The binder covered a broad surface of a cysteine hydrolase family protein from Enterobacterales, made up of largely hydrophobic β-strands and the more polar helices and loops around them.

Target sequence: MREKLTKFNEFLDGVRSAGHAIIHLQLIHDPDDPAVQRRYRNRAAGIPAIAGTPGNTIIDAIHHPSDVIVIKGRDSGFFETELDKTLQALDVKTVVVTGLQTHVCVQTTAADAFFRGYNVWVPDDCVFAPSAEDTDRALQWLAGYCATVAPSVEILSLLNSIGDLPERGERKPA

Starting binder, a 71-residue minibinder: DKDDDDDDGLLLYFYRVAKNLIKILKKGRPNIIVVIFFDDTDFTAKKVSLFKRYWSLLLRLLRRFRRRRRR

A model of the two together, with the target as the first chain:
Amino acid sequence: MREKLTKFNEFLDGVRSAGHAIIHLQLIHDPDDPAVQRRYRNRAAGIPAIAGTPGNTIIDAIHHPSDVIVIKGRDSGFFETELDKTLQALDVKTVVVTGLQTHVCVQTTAADAFFRGYNVWVPDDCVFAPSAEDTDRALQWLAGYCATVAPSVEILSLLNSIGDLPERGERKPA
Amino acid sequence: DKDDDDDDGLLLYFYRVAKNLIKILKKGRPNIIVVIFFDDTDFTAKKVSLFKRYWSLLLRLLRRFRRRRRR
Repeated sequence: MREKLTKFNEFLDGVRSAGHAIIHLQLIHDPDDPAVQRRYRNRAAGIPAIAGTPGNTIIDAIHHPSDVIVIKGRDSGFFETELDKTLQALDVKTVVVTGLQTHVCVQTTAADAFFRGYNVWVPDDCVFAPSAEDTDRALQWLAGYCATVAPSVEILSLLNSIGDLPERGERKPA
Repeated sequence: DKDDDDDDGLLLYFYRVAKNLIKILKKGRPNIIVVIFFDDTDFTAKKVSLFKRYWSLLLRLLRRFRRRRRR
């Protein structure tokens, strides 16, 4: 995990240095939401990510004070959040989706971004899940349907050379 | 006075975020957003409400700056 976080931090620093914004989607579940109750009814530890409970130390390791935080209550970062309005206010055309879990929040948010008309990229080395098989299946699905899947170093190379990320199917060598 | 400390921290956060986003918009480059998913649950219900209110104000500010740069 430490080596993966180091590489992830290098990617995020590279994106910030190229003059682009980082948005953290902070999951906070509403324990009274029936959909949340249904999802976790069989979990012995109960509903995770309730406001006022201990935070995840991973976000402290990757957060920069000027990064944007958007609060979400469900798996897609767009579902009933300020994310789409934020992207529109910033005139965003391309979204790079990272983090955990690859086959849950990453996959659903990337698909939702595609439905909303965004150009979508997913760095295959900046997504995480407990199972490598879950990650591989999600990335294969994303690459075949709605996203450009590529190593983070390629994304940084494009940002630094042409300042943009091509649309799916138009990807060309810099 | 825990609630007062929380309010001050959120205001400082929104000030820092607004400065950074305005700087990005002033560059005039296409914006590319890296979206990250992690848990951080050190928010009370009051903090969540204040966060959403300040967020609405921030979005209005960004839209004003974007309109000033239409050319």

All structures and effects on binding described here were computed, and none was measured. Each variant was built on the best design so far, the incumbent, and compared with it. Substituted residues are always the binder's, and the partners they touch are the target's.

## Variant 1: Y13V+K27Q+L62N

Tyr13 and Lys27 lay in the binder's first helix and Leu62 in its second. The starting design could not be placed reliably on the target, so none had known partners. The variant was predicted to bind more weakly. Its placement was also uncertain, leaving no structural explanation.

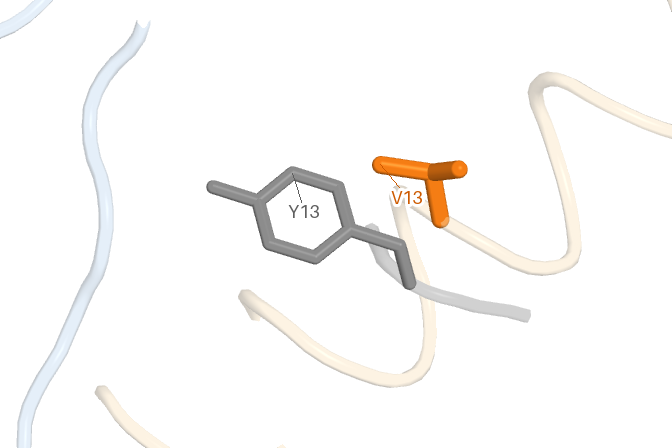
Y13V, with the old binder laid onto the new pose, the old side chain gray and the new orange, and no target residue (otherwise blue) near enough to draw. The close-ups each come from a single predicted structure, whose polar contacts are dashed; the discussion ignores those that don't recur across predictions.

## Variant 2: L25P+F38N

Leu25, in the first helix, and Phe38, in a loop, likewise had no assignable contacts. Predicted binding weakened, and again no dependable pose emerged. Proline may have disrupted the helix, but its effect could not be separated from the loss of the aromatic ring.

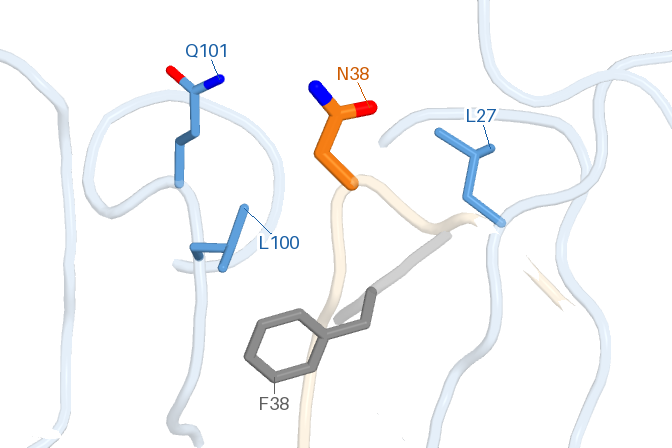
F38N near target Leu27, Leu100 and Gln101, with the old binder laid onto the new pose.

## Variant 3: N31Q+D39E

Asn31 on the binder's strand and Asp39 in the following loop, both without known partners, each grew by a methylene. Predicted binding was essentially unchanged. Gln31 lay against Val92 and Glu39 against Leu27, but polar groups probably gained little from these hydrophobic neighbors.

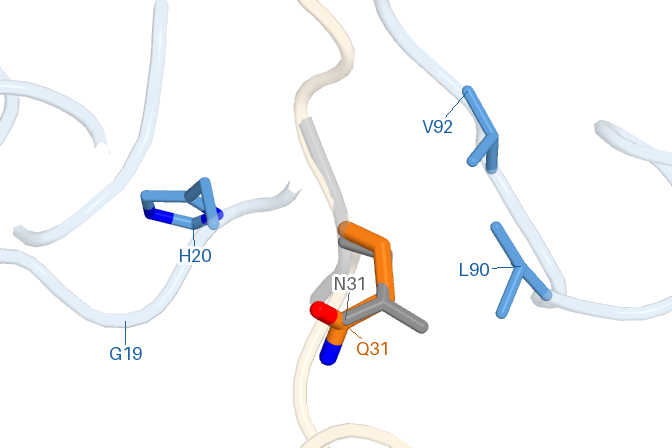
N31Q with target Gly19, His20, Leu90 and Val92.

## Variant 4: I32V+T41G

Strand residue Ile32 and loop residue Thr41, neither reliably placed, were both made smaller. The variant was predicted to bind about as well as the starting design, which remained the incumbent. Val32 only grazed Ala21, Thr94 and Val96, and Gly41 brushed Thr53 and Asn56.

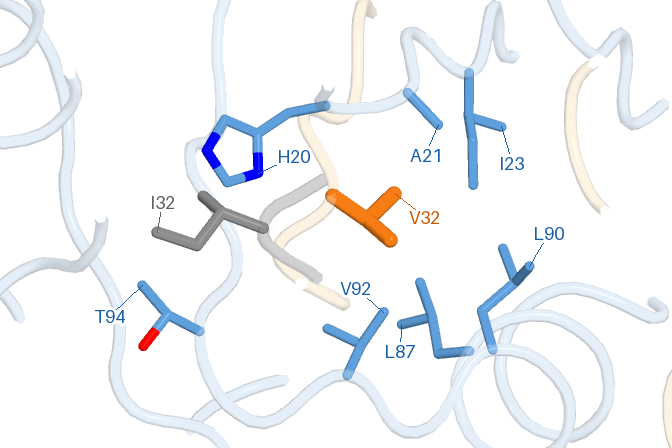
I32V with target Ala21, Ile23, Val92 and Thr94.

## Variant 5: I36E+W55L

Ile36 ended the strand and Trp55 sat in the second helix, both still without defined contacts. This pair was predicted to bind more tightly and became the incumbent. Glu36 lightly touched Leu25 and Thr98, while Leu55 rested on Glu82. Shedding the bulky indole may have let the helix settle, though such sparse contacts explained little.

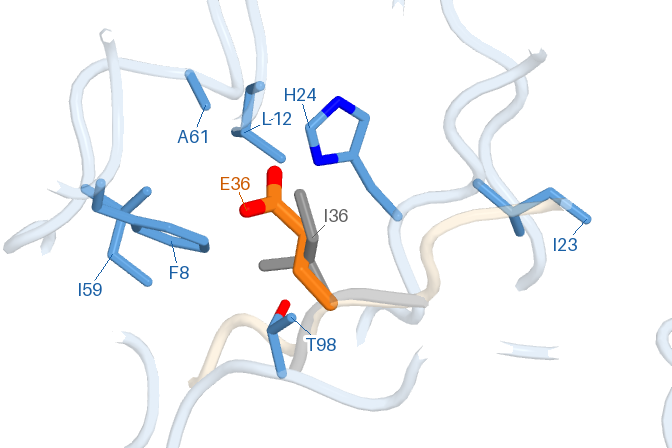
I36E with target Phe8, Ile23, His24 and Thr98.

## Variant 6: R29S+D40E

In the loops flanking the strand, Arg29 skimmed His20, while Asp40 lay on Gly55 and hydrogen-bonded through its backbone to Gln26. The substitutions made no appreciable difference to predicted binding and were not kept. Ser29 and Glu40 made only glancing contacts. New ones from the first helix, including binder Ile24 on His20, may have offset the lost bond.

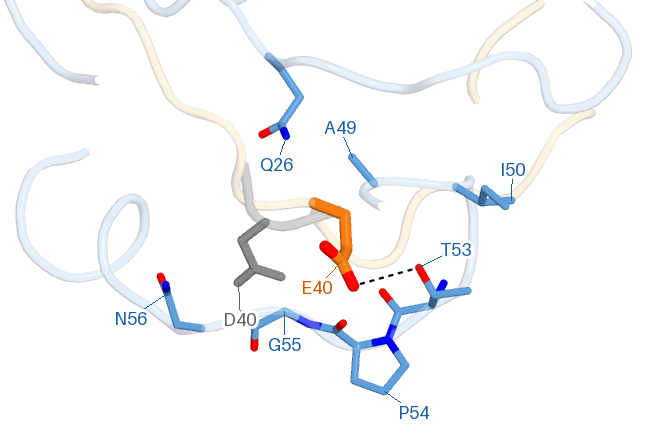
D40E with target Gln26, Ala49 and Gly55.

## Variant 7: N31T+F51Y

Asn31 made faint contact with His20 and Thr94, and Phe51 in the second helix lay across Ile69 and Ile71. Tighter binding was predicted, and both substitutions were carried forward. Thr31 nestled against His20, Thr94 and Leu159, with its backbone bonded to His20 and Ala21. Tyr51 kept the ring's packing and added a hydrogen bond to the Ile69 backbone. Threonine's preference for β-strands plausibly helped, as might the new hydroxyl on the ring.

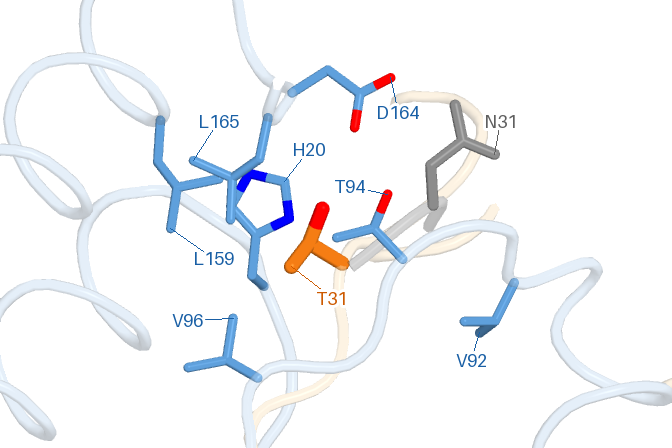
N31T with target His20, Thr94 and Leu159.

## Variant 8: I24L+R66Y

Ile24 in the first helix covered Gly19, His20 and Ala21. Arg66 in the second formed a salt bridge with Asp91 and a hydrogen bond to the Gln88 backbone. The variant was predicted to bind more weakly and was dropped. Leu24 lost Gly19, and Tyr66 merely brushed Ala89 and Asp91. Removing the positive charge beside that aspartate seemed the likelier cost.

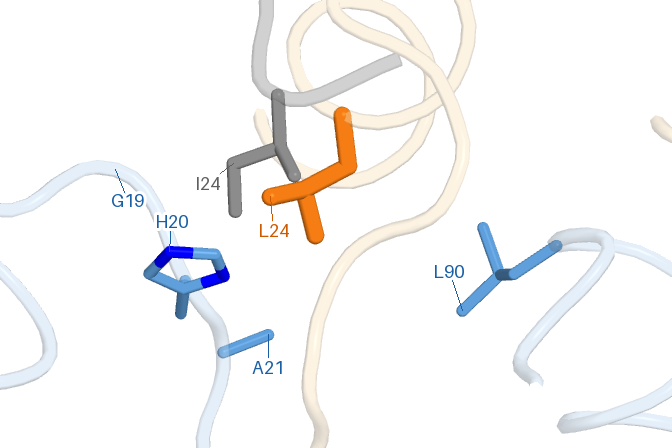
I24L with target Gly19, His20 and Ala21.

## Variant 9: A45P+L59V

Ala45, at the start of the second helix, had no consistent partner, while Leu59 farther along leaned on Lys85 and Thr86. Predicted binding tightened, giving a new incumbent. Pro45 reached Ala51, Val59 kept the leucine's partners, and binder Leu55 picked up Val70. Proline suits a helix's first turn and may have steadied this one.

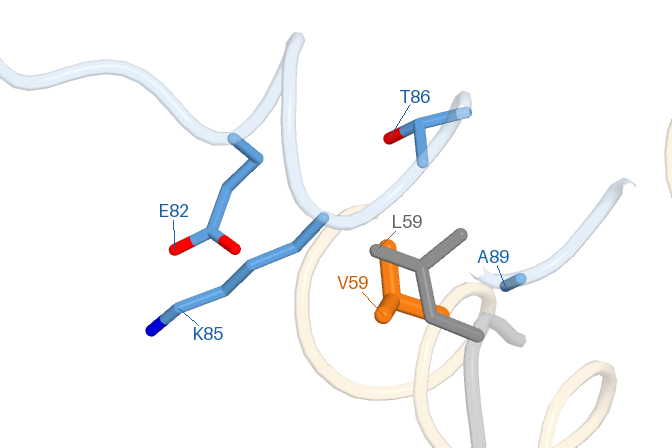
L59V with target Glu82, Lys85 and Thr86.

## Variant 10: V34L+V59I

Val34, in mid-strand, touched Leu25 and Val95 and paired its backbone with Val96 and Thr98. Val59 sat on Lys85 and Thr86. The variant was predicted to bind more tightly and took over as incumbent. Leu34 preserved the pairing and reached into a pocket of Ile23, Leu83, Val95 and Val97, while Ile59 extended to Glu82. Both larger side chains probably filled available space.

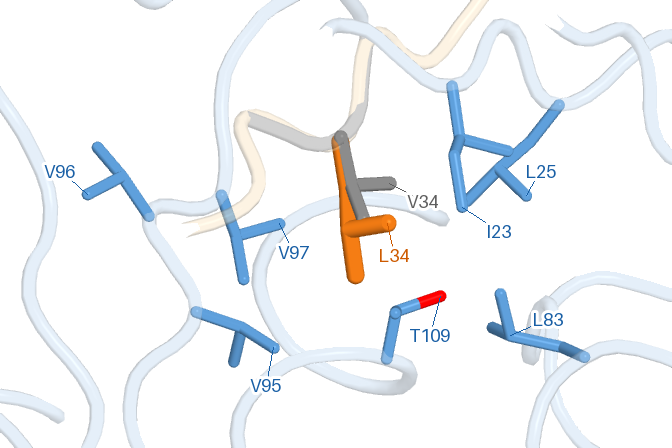
V34L with target Ile23, Leu83, Val95 and Val97.

## Variant 11: I32D+I33N+E36D

Ile32 was buried against Ala21, Ile23, Leu87 and Val92, and Ile33 against Phe11, Val15, Ile22 and Val96. Their backbones paired with target strands on opposite sides. Glu36 by now formed a salt bridge with Lys72 and a hydrogen bond with Thr109.

Predicted binding became far weaker, and the binder could no longer be placed with confidence. Aspartate and asparagine are poor strand formers and costly to bury, and Asp36 may have been too short for the glutamate's partners.

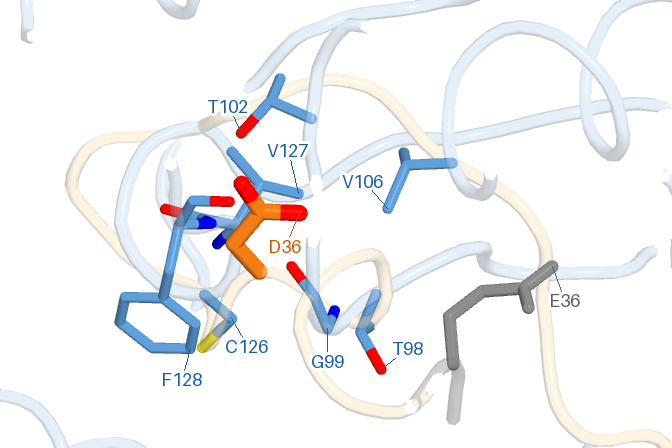
E36D near target Thr98, Gly99 and Val106, with the variant laid onto the earlier design's pose.

## Variant 12: L34V+E36R+R66E

Leu34 occupied its hydrophobic pocket, Glu36 paired with Lys72, and Arg66 paired with Asp91. With the leucine shortened and both charges reversed, the variant was predicted to bind much more weakly. Arg36 now faced Lys72 and Glu66 faced Asp91, replacing attraction with likely repulsion. Val34 turned toward Phe11, Val15 and Ile22, formerly partners of binder Ile33, suggesting that the strand had slipped out of register.

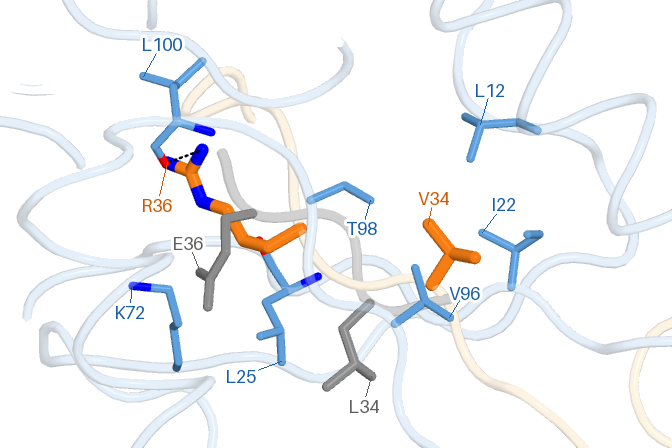
E36R and L34V with target Ile22, Leu25, Lys72 and Leu100.

## Variant 13: V35R+F38K

Val35 on the strand touched Phe8, Leu12 and His24, and Phe38 in the loop covered Leu27 and Leu100. Predicted binding hardly moved, and the incumbent stood. Arg35 retained the backbone pairing with Ile23 and Leu25, lay along Phe8 and Ile62, and hydrogen-bonded to His24. Lys38 kept only Leu27. Their long aliphatic stems probably supplied some of the former packing.

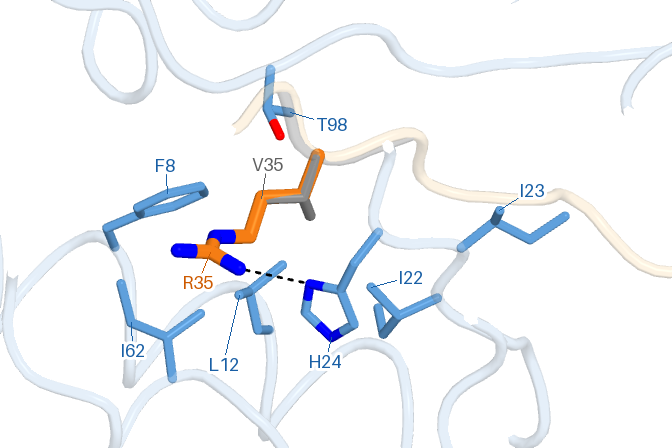
V35R with target Phe8, His24 and Ile62.

## Variant 14: V35Y+Y51K+L55S

Val35 was changed again, from its seat on Phe8, Leu12 and His24, along with Tyr51 on Ile69 and Ile71, and Leu55 on Glu82. The prediction was for much weaker binding. Tyr35 added Ile22 and Ile62 to its contacts and Ser55 stayed on Glu82, but Lys51 scarcely reached Ile69. Stripping hydrophobic surface from the second helix was a plausible cause, although crowding by Tyr35 could not be excluded.

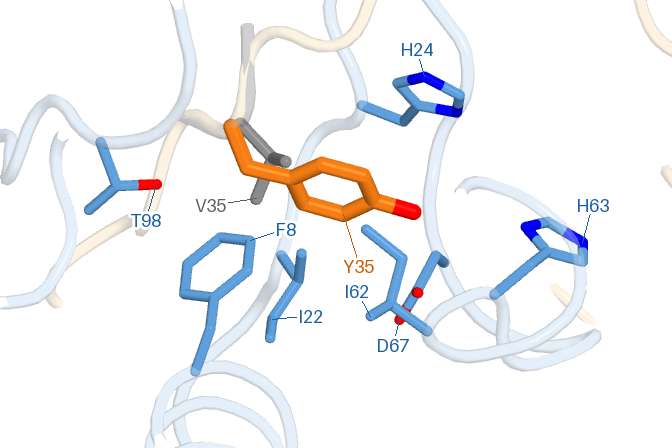
V35Y with target Phe8, Ile22, His24 and Ile62.

## Variant 15: P30V+I59L

Pro30, just before the strand, rested on Leu90, and Ile59 spanned Glu82, Lys85 and Thr86. This variant was predicted to bind far more weakly. Val30 moved to Val92, Leu59 lost Glu82, and binder Arg29 gave up a salt bridge with Asp91 for one with Asp164. Since earlier incumbents had carried Leu59, a loop rearranged by losing its proline was the stronger suspect.

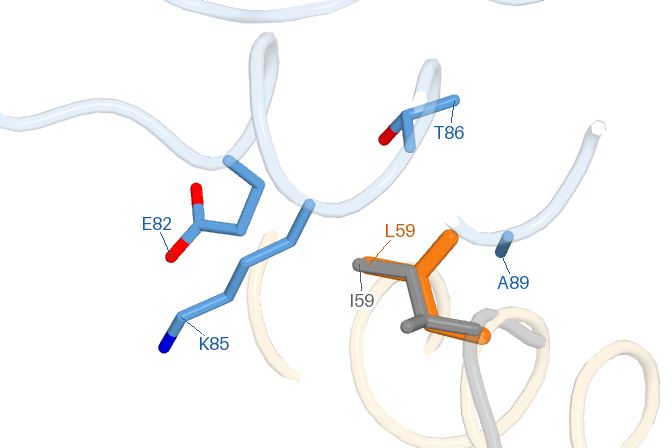
I59L with target Glu82, Lys85 and Thr86.

## Variant 16: Y13R+I32V+D40P

Tyr13 lay on Pro65 and hydrogen-bonded to the Asp67 backbone. Ile32 contacted Ala21, Ile23, Leu87 and Val92, while Asp40 touched Thr53 and bonded to the Ala49 backbone. The combination was predicted to bind more tightly and replaced the incumbent.

Arg13 bonded to the backbones of both His64 and Asp67 and packed against Pro65 and Ile69. Val32 lost only Ala21. Pro40 settled against Ala49 and Pro54, with a backbone bond to Gly52. Arginine's reach toward backbone carbonyls and a stiffer loop could each have contributed.

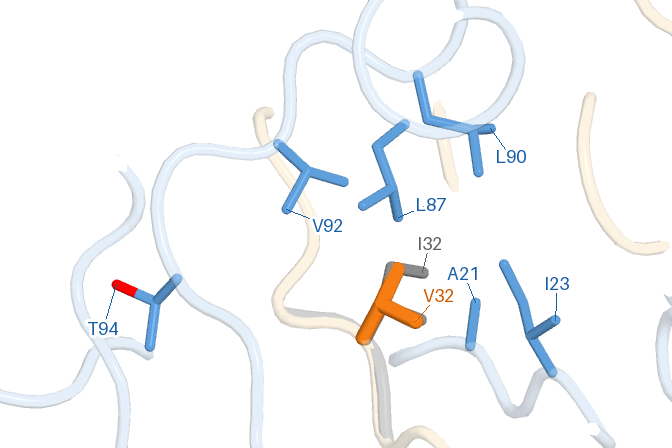
I32V with target Ile23, Leu87 and Val92.

## Variant 17: K23R+F37V

Lys23 in the first helix had no lasting contact, whereas Phe37, just past the strand, sat among Phe8, Ile59, Ile62, Gly99, Leu100 and Phe128. Predicted binding stayed about level, and neither substitution was adopted. Arg23 grazed Arg16. Val37 touched only Gln26 and Ile59 but paired its backbone with Leu25 and Leu27, perhaps compensating for the missing ring.

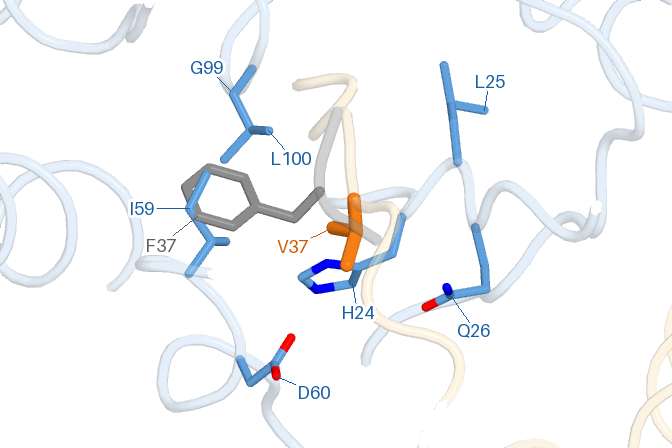
F37V with target Leu25, Gln26 and Ile59.

## Variant 18: P30W+V35S

Pro30 still rested on Leu90, and Val35 on Phe8, Leu12 and His24. Weaker binding was predicted, so the incumbent was retained. Trp30 shifted to Lys93, and binder Arg29 again lost Asp91. Ser35 hydrogen-bonded to His24 but left Phe8 and Leu12. Either the displaced loop or the lost hydrophobic contact could have been responsible.

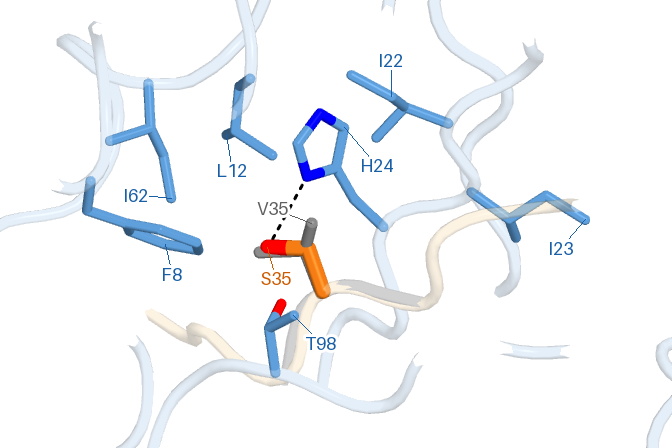
V35S with target Phe8, Leu12 and His24.

## What the target wants from a binder

The best design was variant 16, carrying Y13R+N31T+I32V+V34L+I36E+D40P+A45P+F51Y+W55L+L59I. It had a confidently modelled interface and was predicted to bind far more tightly than the start.

Final binder: DKDDDDDDGLLLRFYRVAKNLIKILKKGRPTVILVEFFDPTDFTPKKVSLYKRYLSLLIRLLRRFRRRRRR

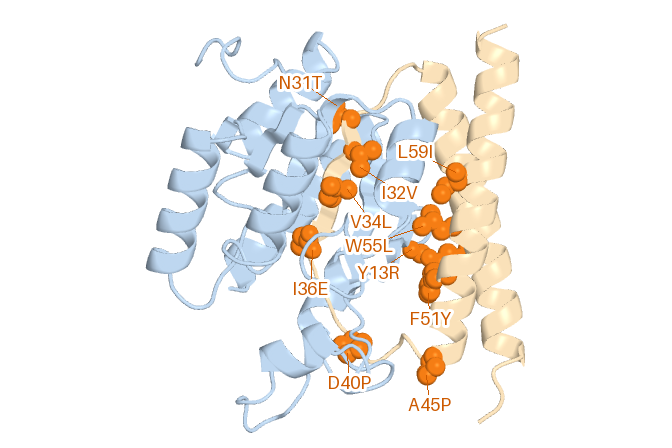
The whole final complex, with the target pale blue, the binder pale orange and side chains that differ from the start as orange spheres.

Because substitutions always came in groups, the preferences at individual positions remained inferences. The predictions favored a binder strand at positions 31–36, paired with target Ala21–Leu25 on one side and Thr94–Leu100 on the other. It was best served by threonine at 31, aliphatic side chains at 32 and 33, leucine in the pocket at 34, and glutamate at 36 opposite target Lys72. Position 35 accepted valine or arginine, both of which reached target Phe8.

Around the strand, the predictions favored prolines at binder positions 30, 40 and 45, and arginines at 13, for target backbone carbonyls, and at 29 and 66, for target Asp91. The second helix did best with an aromatic ring at 51 over target Ile69 and Ile71, plus leucine at 55 and isoleucine at 59 against the target's Glu82–Thr86 helix. The binder's Phe37 and Phe38 appeared more replaceable.

The changes to avoid, judging by predicted binding, were short polar residues at 32 and 33, like charges facing target Lys72 or Asp91, replacement of binder Pro30, and loss of hydrophobic surface at 51 and 55.